Student: A loop aspartate lies beside a patch rich in tyrosines on our target, a DUF3996 domain-containing protein from Myxococcia.

The target sequence is: MTLLALAALAGDAQATEIGTSNMFGLGIQLGDPLGLTGKYYLGGRTNAIDFTVGSHYYNNDYYYSNLALQAAFHWHLVELTSGGGVAIPFRIGVGGFLVFGDYYYNGRYDEFGFGARVPFGLDFDLESLPMQFYVELAFDLVLFPAPGPYVDGGVGFRYYF

The starting 63-residue minibinder is: MTEKEKLEKALEETKERLKEYEDAYEYYKENSGDLAPQDFLARQIVASEIYIALLEALLKELN

Predicted starting complex, target first:
């Protein structure tokens, strides 16, 4: 099944206002990073940009940063289900991250870092309220201070305006 | 360094780190109730395995 075939299966019968009338959401993410998140739909429900401002700073001897900024462009490829008051699109994105302050990765310590990220997510868009829960897992490629892989992500909640 | 040599170096370094993560994961699993290091190490093992597969595929492309 190609990405094009998956997109063709995306339904248009559902009533949520997220991504149509209410295009901008703000909320929180729990996990790695922990912080505040926003998402903006680019006309319709197919494409969006998200961002998160947070920290990888907790009880972790191998990876942390005081401040992390991340952003990605997402394609919402297919709804796994809709009905029962919730639409559940699956999305894949591409984006990047910047880290500031005491950044630690693989025994390297620096005041700054950056890299690329490929997030995969499921959104749980409520049909009757402008609320979204999500789960996300991302493959990151740290590019500075040294190249290497990292997996992060979490769960979150956004309210759309 | 050539592109092939850069990829081979990255592959070797990633395999070394993967072994370190696997050893540390076993240590924390056996000797600690702290779930945060276990969570990180499990994720990093998966990330390293994916990256190794990617590097090996790229090296095959160069042959």
């Amino acid at each position: 099944m190609t990405l094009l075939a998956l997109a063709a299966l995306a339904g248009d019968a559902q009533a949520t206002e997220i991504g149509t009338s209410n295009m901008f959401g703000l909320g929180i993410q729990l996990g790695d990073p922990l912080g505040l998140t926003g998402k903006y739909y680019l006309g319709g429900r197919t494409n969006a940009i998200d961002f998160t401002v947070g920290s990888h700073y907790y009880n972790n001897d191998y990876y942390y940063s005081n401040l992390a900024l991340q952003a990605a462009f997402h394609w919402h490829l297919v709804e796994l289900t809709s009905g029962g008051g919730v639409a559940i699109p699956f999305r894949i994105g591409v984006g990047g991250f910047l880290v500031f302050g005491d950044y630690y990765y693989n025994g390297r310590y620096d005041e700054f870092g950056f890299g690329a990220r490929v997030p995969f997510g499921l959104d749980f868009d409520l049909e009757s309220l402008p609320m979204q829960f999500y789960v996300e897992l991302a493959f990151d490629l740290v590019l500075f201070p040294a190249p290497g892989p990292y997996v992060d992500g979490g769960v979150g909640f956004r309210y759309y305006f | 360094m050539t592109e092939k040599e850069k990829l081979e170096k990255a592959l070797e370094e990633t395999k070394e780190r993967l072994k370190e993560y696997e050893d540390a994961y076993e240590y924390y699993k056996e000797n600690s109730g702290d779930l945060a290091p276990q969570d990180f190490l499990a994720r990093q093992i998966v990330a390293s395995e994916i990256y190794i597969a990617l590097l090996e595929a790229l090296l095959k492309e160069l042959n």

How do they meet?

Tutor: Every structure and binding effect here is a prediction, not an experimental finding. That aspartate, target D32, forms a salt bridge with binder R43, which also hydrogen-bonds to the backbone of target V151. Along the binder's second helix, F40 rests against target Y62, Y63 and Y150, while Q44, A47, I50 and Y51 face the target's strands. Each trial alters the best binder so far, the parent sequence.

Student: Does the variant with F40→Y, A47→G and Y51→A hold the target more tightly?

Tutor: Seemingly not; its predicted grip loosens greatly, and no reliable pose emerges. A47 and Y51 both cover target P149 in the parent. Trimming them probably removes packing, and glycine may weaken the helix, but the effects cannot be separated.

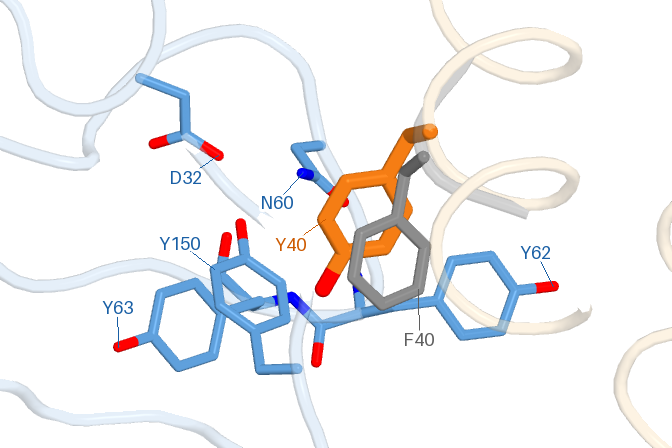
F40→Y is overlaid on the parent's pose, with the old side chain gray, the new one orange and target residues, including Y62, Y63 and Y150, blue. These views use one predicted model apiece and draw its polar contacts as dashes; the text goes by what most predictions agree on, which may be fewer bonds.

Student: Describe the effect of F40→L, R43→F and Y51→V.

Tutor: Decline, predicted to be large. The binder finds no convincing placement. Phenylalanine cannot replace the salt bridge to target D32, and two aromatic side chains shrink as well.

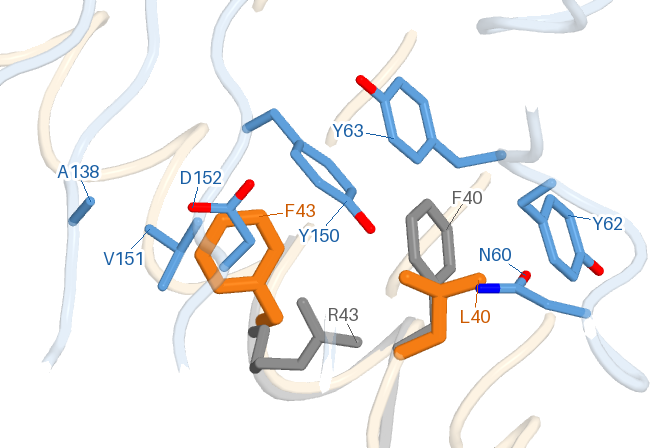
R43→F and F40→L are overlaid on the parent's pose near target Y62, Y150 and V151.

Student: Does Y21→W make a better or a worse binder?

Tutor: A worse one, by prediction. On the first helix, Y21 hydrogen-bonds to target N106, whereas tryptophan only leans against it. A new hydrogen bond from the binder's A36 backbone to target N59 apparently does not compensate.

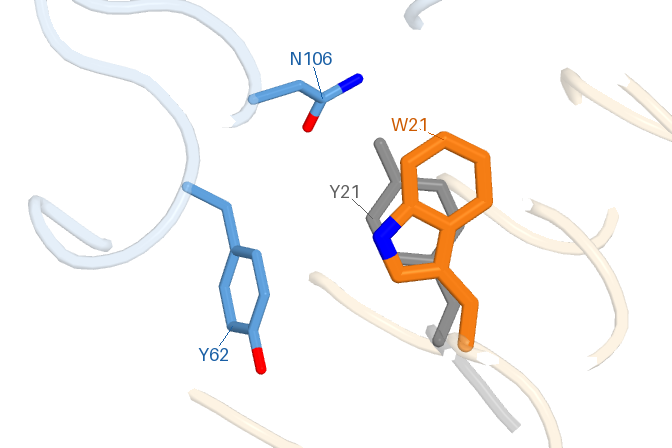
Y21→W is shown with target Y62 and N106.

Student: Do Y21→F, S48→H and L54→I tighten the hold?

Tutor: Seemingly yes; the predicted gain is large, and this becomes the parent sequence. Without its hydroxyl, residue 21 leaves target N106 for Y62. H48 sits against target P149, which serine only grazes, and I54 reaches target F139. Binder Q44 also moves its hydrogen bond from the backbone of target P149 to that of V151. Broader packing plausibly helps, though this trial cannot divide the credit.

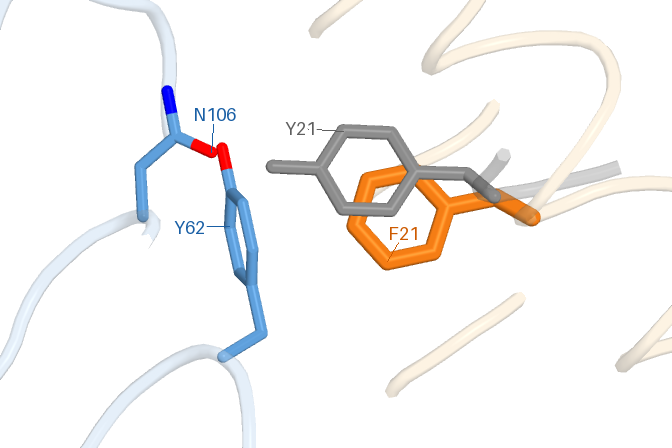
Y21→F is shown with target Y62 and N106.

Student: What verdict describes F40→L, Y51→F and I54→K?

Tutor: Decline, and a steep one as modelled. The binder adopts a different pose: residue 40 loses its tyrosine cluster, while 51 and 54 leave target L141, P149 and F139 for the area around Y104. Lysine may be unwelcome on the original nonpolar patch.

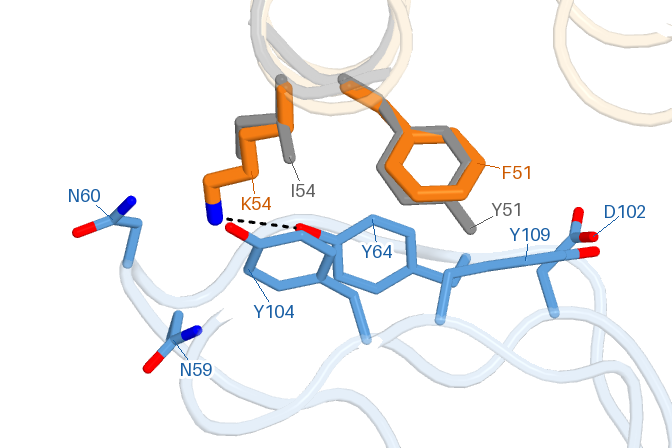
Y51→F and I54→K appear near target D102, Y104 and Y109, with the old binder overlaid on the new pose.

Student: Is the binder better or worse with N31→E, A36→I and E49→I?

Tutor: Better, the predictions say, and all three enter the parent sequence. I36 touches target Y57 as well as Y58, plausibly because its larger side chain covers more ring surface. Positions 31 and 49 make no lasting target contact before or after, though they may contribute indirectly.

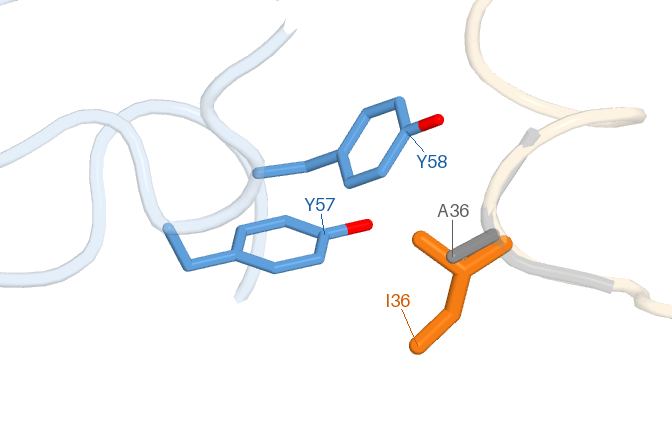
A36→I is shown with target Y57 and Y58.

Student: Does R43→N give a firmer grip?

Tutor: Seemingly not; predicted binding falls sharply, leaving no dependable pose. Short, neutral asparagine cannot reproduce arginine's salt bridge to target D32, and may not reach the V151 backbone. This lone substitution points to R43 as an anchor.

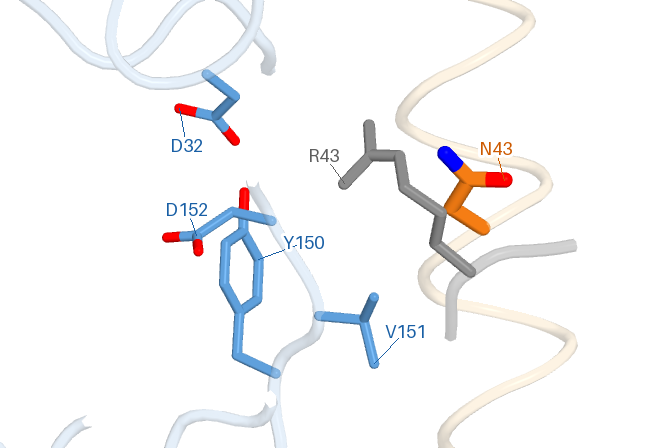
R43→N is shown with target D32, V151 and D152.

Student: Sum up H48→I.

Tutor: Decline, computed to be large. Isoleucine hardly reaches target P149, and binder F21 and F40 both lose target Y62. A flat ring probably fits against proline better than a branched chain does.

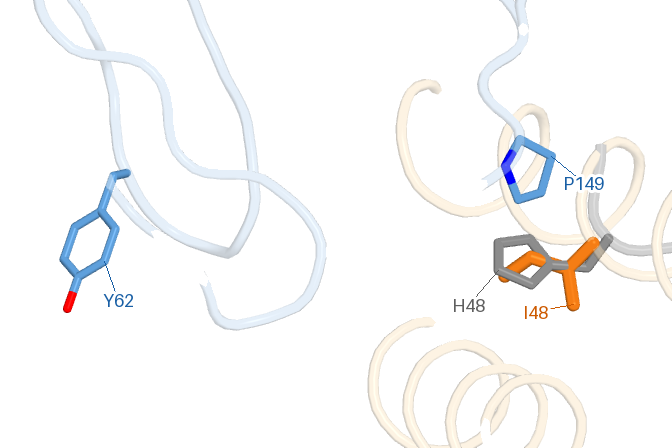
H48→I is shown with target Y62 and P149.

Student: Do R17→H, D39→N and Q44→H leave a better or a worse binder?

Tutor: A far worse one, as predicted. H44 still meets target Y150 but lacks glutamine's hydrogen bond to the V151 backbone. Residue 17 now just skims target N106, and 39 loses its faint touch on target Y57. Any of these may contribute.

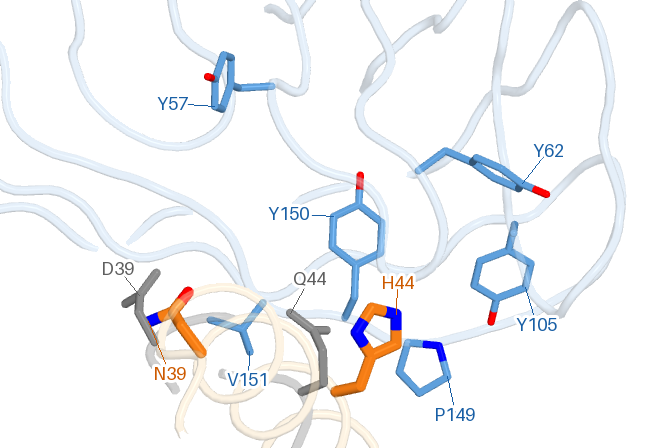
Q44→H and D39→N are shown with target Y57, Y150 and V151.

Student: Does the F21→G variant hold on more tightly?

Tutor: Seemingly not; its modelled grip is much looser. Glycine has no ring to lay against target Y62, and binder F40 also loses target N60, Y62 and Y63. F21 may therefore help seat that whole stretch.

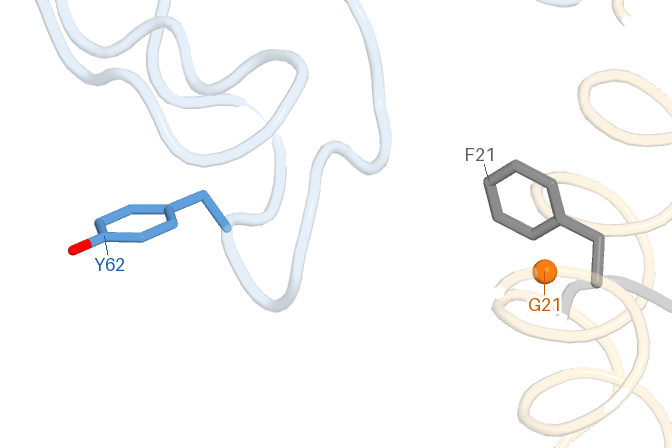
F21→G is shown with target Y62.

Student: And H48→S?

Tutor: Decline, a large one in the prediction. Restoring serine nearly gives up target P149, and binder Q44 returns its hydrogen bond from target V151 to P149. This reversal isolates histidine as a contributor to the parent sequence.

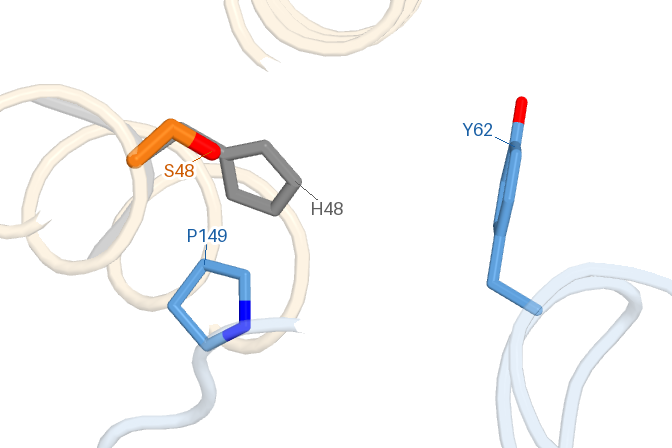
H48→S is shown with target Y62 and P149.

Student: Would you judge the binder better or worse with F21→Y, P37→I and Y51→M?

Tutor: Much worse, by computation, and the pose shifts. Y21 trades target Y62 for a hydrogen bond to N106, and I37 loses target Y58. M51 keeps target P149 and finds F139, but gives up L141 and G148. No single cause stands out.

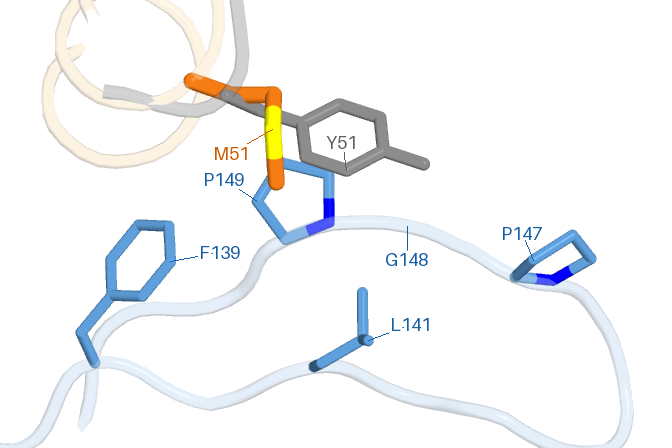
Y51→M is shown with target F139, L141 and P149.

Student: Does L41→N strengthen the hold?

Tutor: Seemingly yes; predicted binding improves greatly, so N41 joins the parent sequence. Neither leucine nor asparagine steadily touches the target here, so direct contacts do not explain it. Elsewhere, binder R17 leaves target N106, forms a salt bridge with D61 and lies against Y62. That rearrangement may supply the benefit.

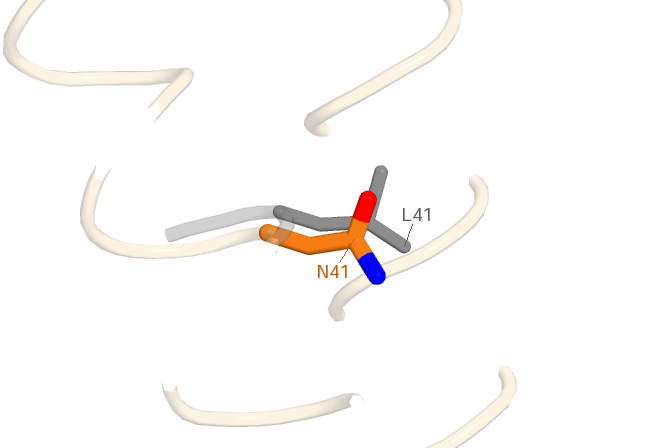
L41→N is shown with no target residue close enough to draw.

Student: Give me a verdict on I36→G, F40→S and V46→I.

Tutor: Decline, expected to be large. G36 loses target Y58, and S40 merely brushes N60, where phenylalanine fits among target Y58, N60, Y62 and Y150. Residue 46 only grazes target V151 either way. Lost packing against the tyrosines is the likely cost.

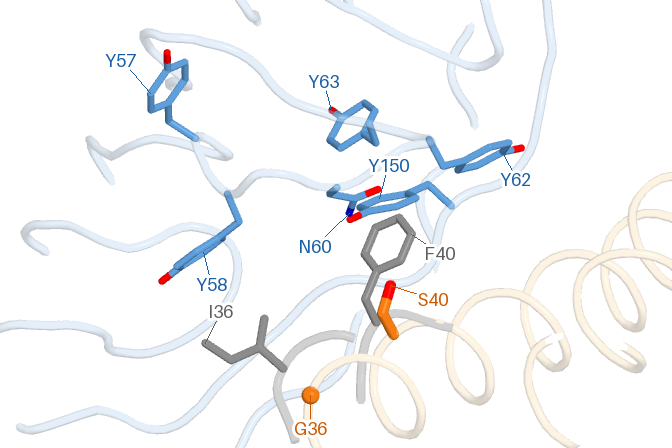
F40→S and I36→G are shown with target Y58, N60, Y62 and Y150.

Student: Do F40→A, Q44→R and Y51→Q make it better or worse?

Tutor: Far worse in the predictions, with no trustworthy pose. The rings facing the target's tyrosines and its L141 and P149 both disappear, while a longer, charged residue replaces the glutamine bonded to target V151. Each could disturb the fit.

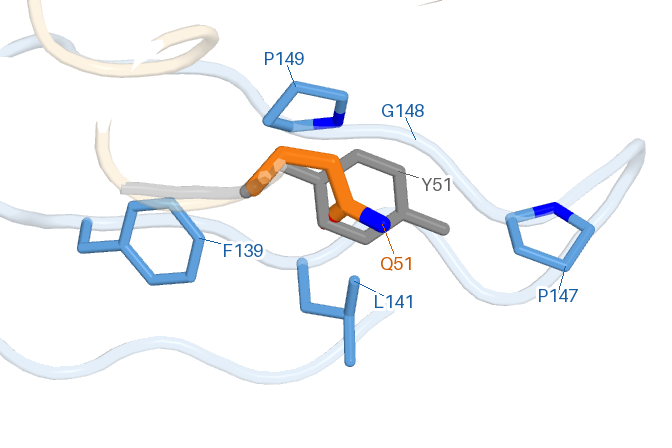
Y51→Q is overlaid on the parent's pose near target L141, G148 and P149.

Student: Is the grip tighter with I36→M, P37→V and Y51→H?

Tutor: Seemingly not; it is predicted to loosen. M36 retains target Y58, but V37 does not. The smaller, more polar H51 keeps target P149 while losing L141 and G148, and binder R17 loses its salt bridge.

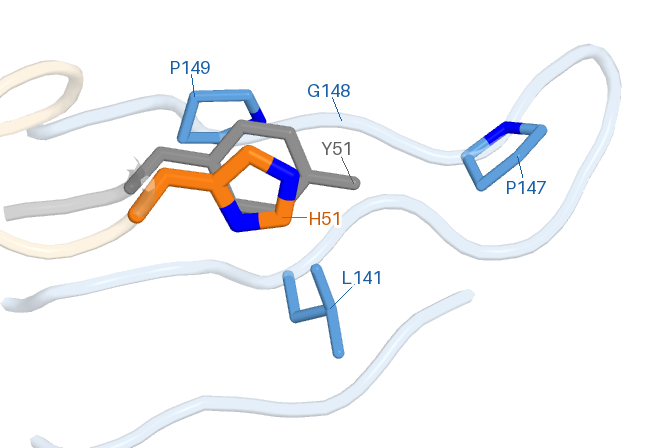
Y51→H is shown with target L141, G148 and P149.

Student: Which word fits F21→L, P37→L and Q44→D?

Tutor: Decline, modelled as severe. L21 still meets target Y62, and residue 37 moves there from Y58. D44 loses the bond to the target's V151 backbone, perhaps because aspartate is shorter and lacks glutamine's hydrogen-bond donor.

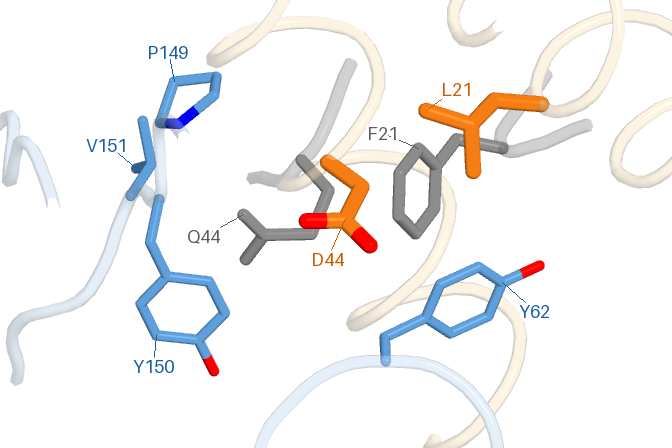
Q44→D and F21→L are shown with target Y62, Y150 and V151.

Student: Is it a better or a worse binder with R43→T, A47→V and I50→T?

Tutor: A much worse one is predicted, with no credible placement. Threonine cannot form the salt bridge to target D32. Valine may crowd alanine's seat on target P149, Y150 and V151, and T50 offers target F139 less nonpolar surface.

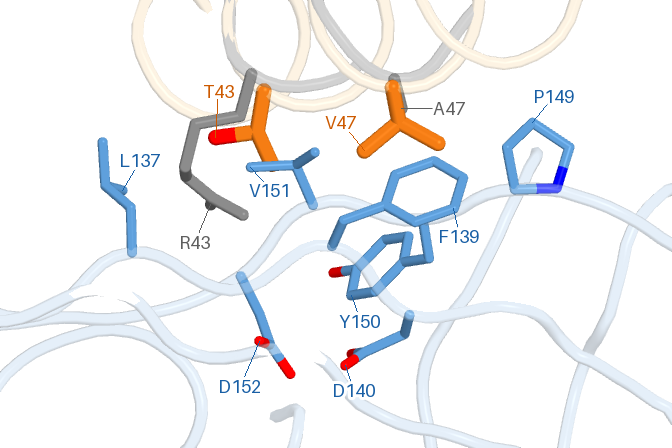
R43→T and A47→V are overlaid on the parent's pose near target P149, Y150 and V151.

Student: Do F21→I, F40→Y and Y51→F make it hold more tightly?

Tutor: Seemingly not; the computed grip loosens greatly. Y40 gains hydrogen bonds to target N60 and the Y63 backbone, and F51 keeps tyrosine's contacts. However, residues 21 and 40 both lose target Y62, and binder R17 loses its salt bridge to D61. Extra hydrogen bonds need not outweigh such losses.

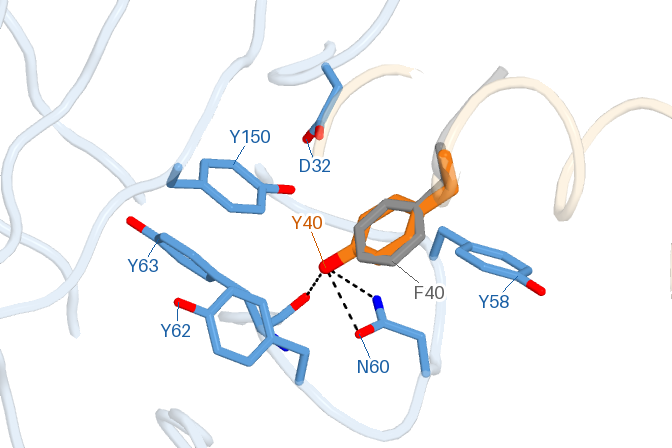
F40→Y is shown with target N60, Y62, Y63 and Y150.

Student: Which design comes out best overall?

Tutor: The one carrying Y21→F, N31→E, A36→I, L41→N, S48→H, E49→I and L54→I. It is predicted to bind far better than the start, with a confidently modelled interface.

Its sequence is: MTEKEKLEKALEETKERLKEFEDAYEYYKEESGDLIPQDFNARQIVAHIIYIAILEALLKELN

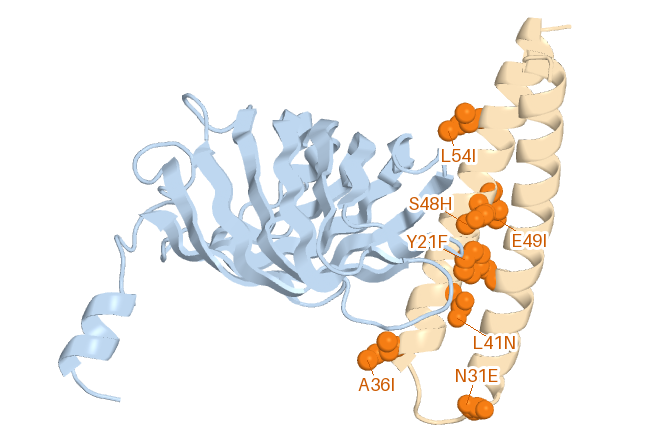
The whole final complex shows the target in pale blue and the binder in pale orange, with side chains that differ from the start as orange spheres.

Student: What does this target want from a binder?

Tutor: The predictions favor a polar anchor flanked by close packing. At the center, binder R43 pairs with target D32, and both R43 and Q44 hydrogen-bond to the target's V151 backbone, beside a small alanine at binder position 47.

On one side, they favor phenylalanines at 21 and 40 against target Y62, nonpolar I36 and P37 against target Y58, and R17 reaching target D61. On the other, the rings of binder H48 and Y51 cover target P149, while isoleucines at 50 and 54 meet target F139. Asparagine is preferred to leucine at binder position 41, despite making no steady contact.

Single substitutions support the choices at 21, 41, 43 and 48; the rest depend on contacts and grouped changes. The predictions argue against removing the anchoring arginine, replacing the interface rings with small side chains, or putting charge against the nonpolar strand patch.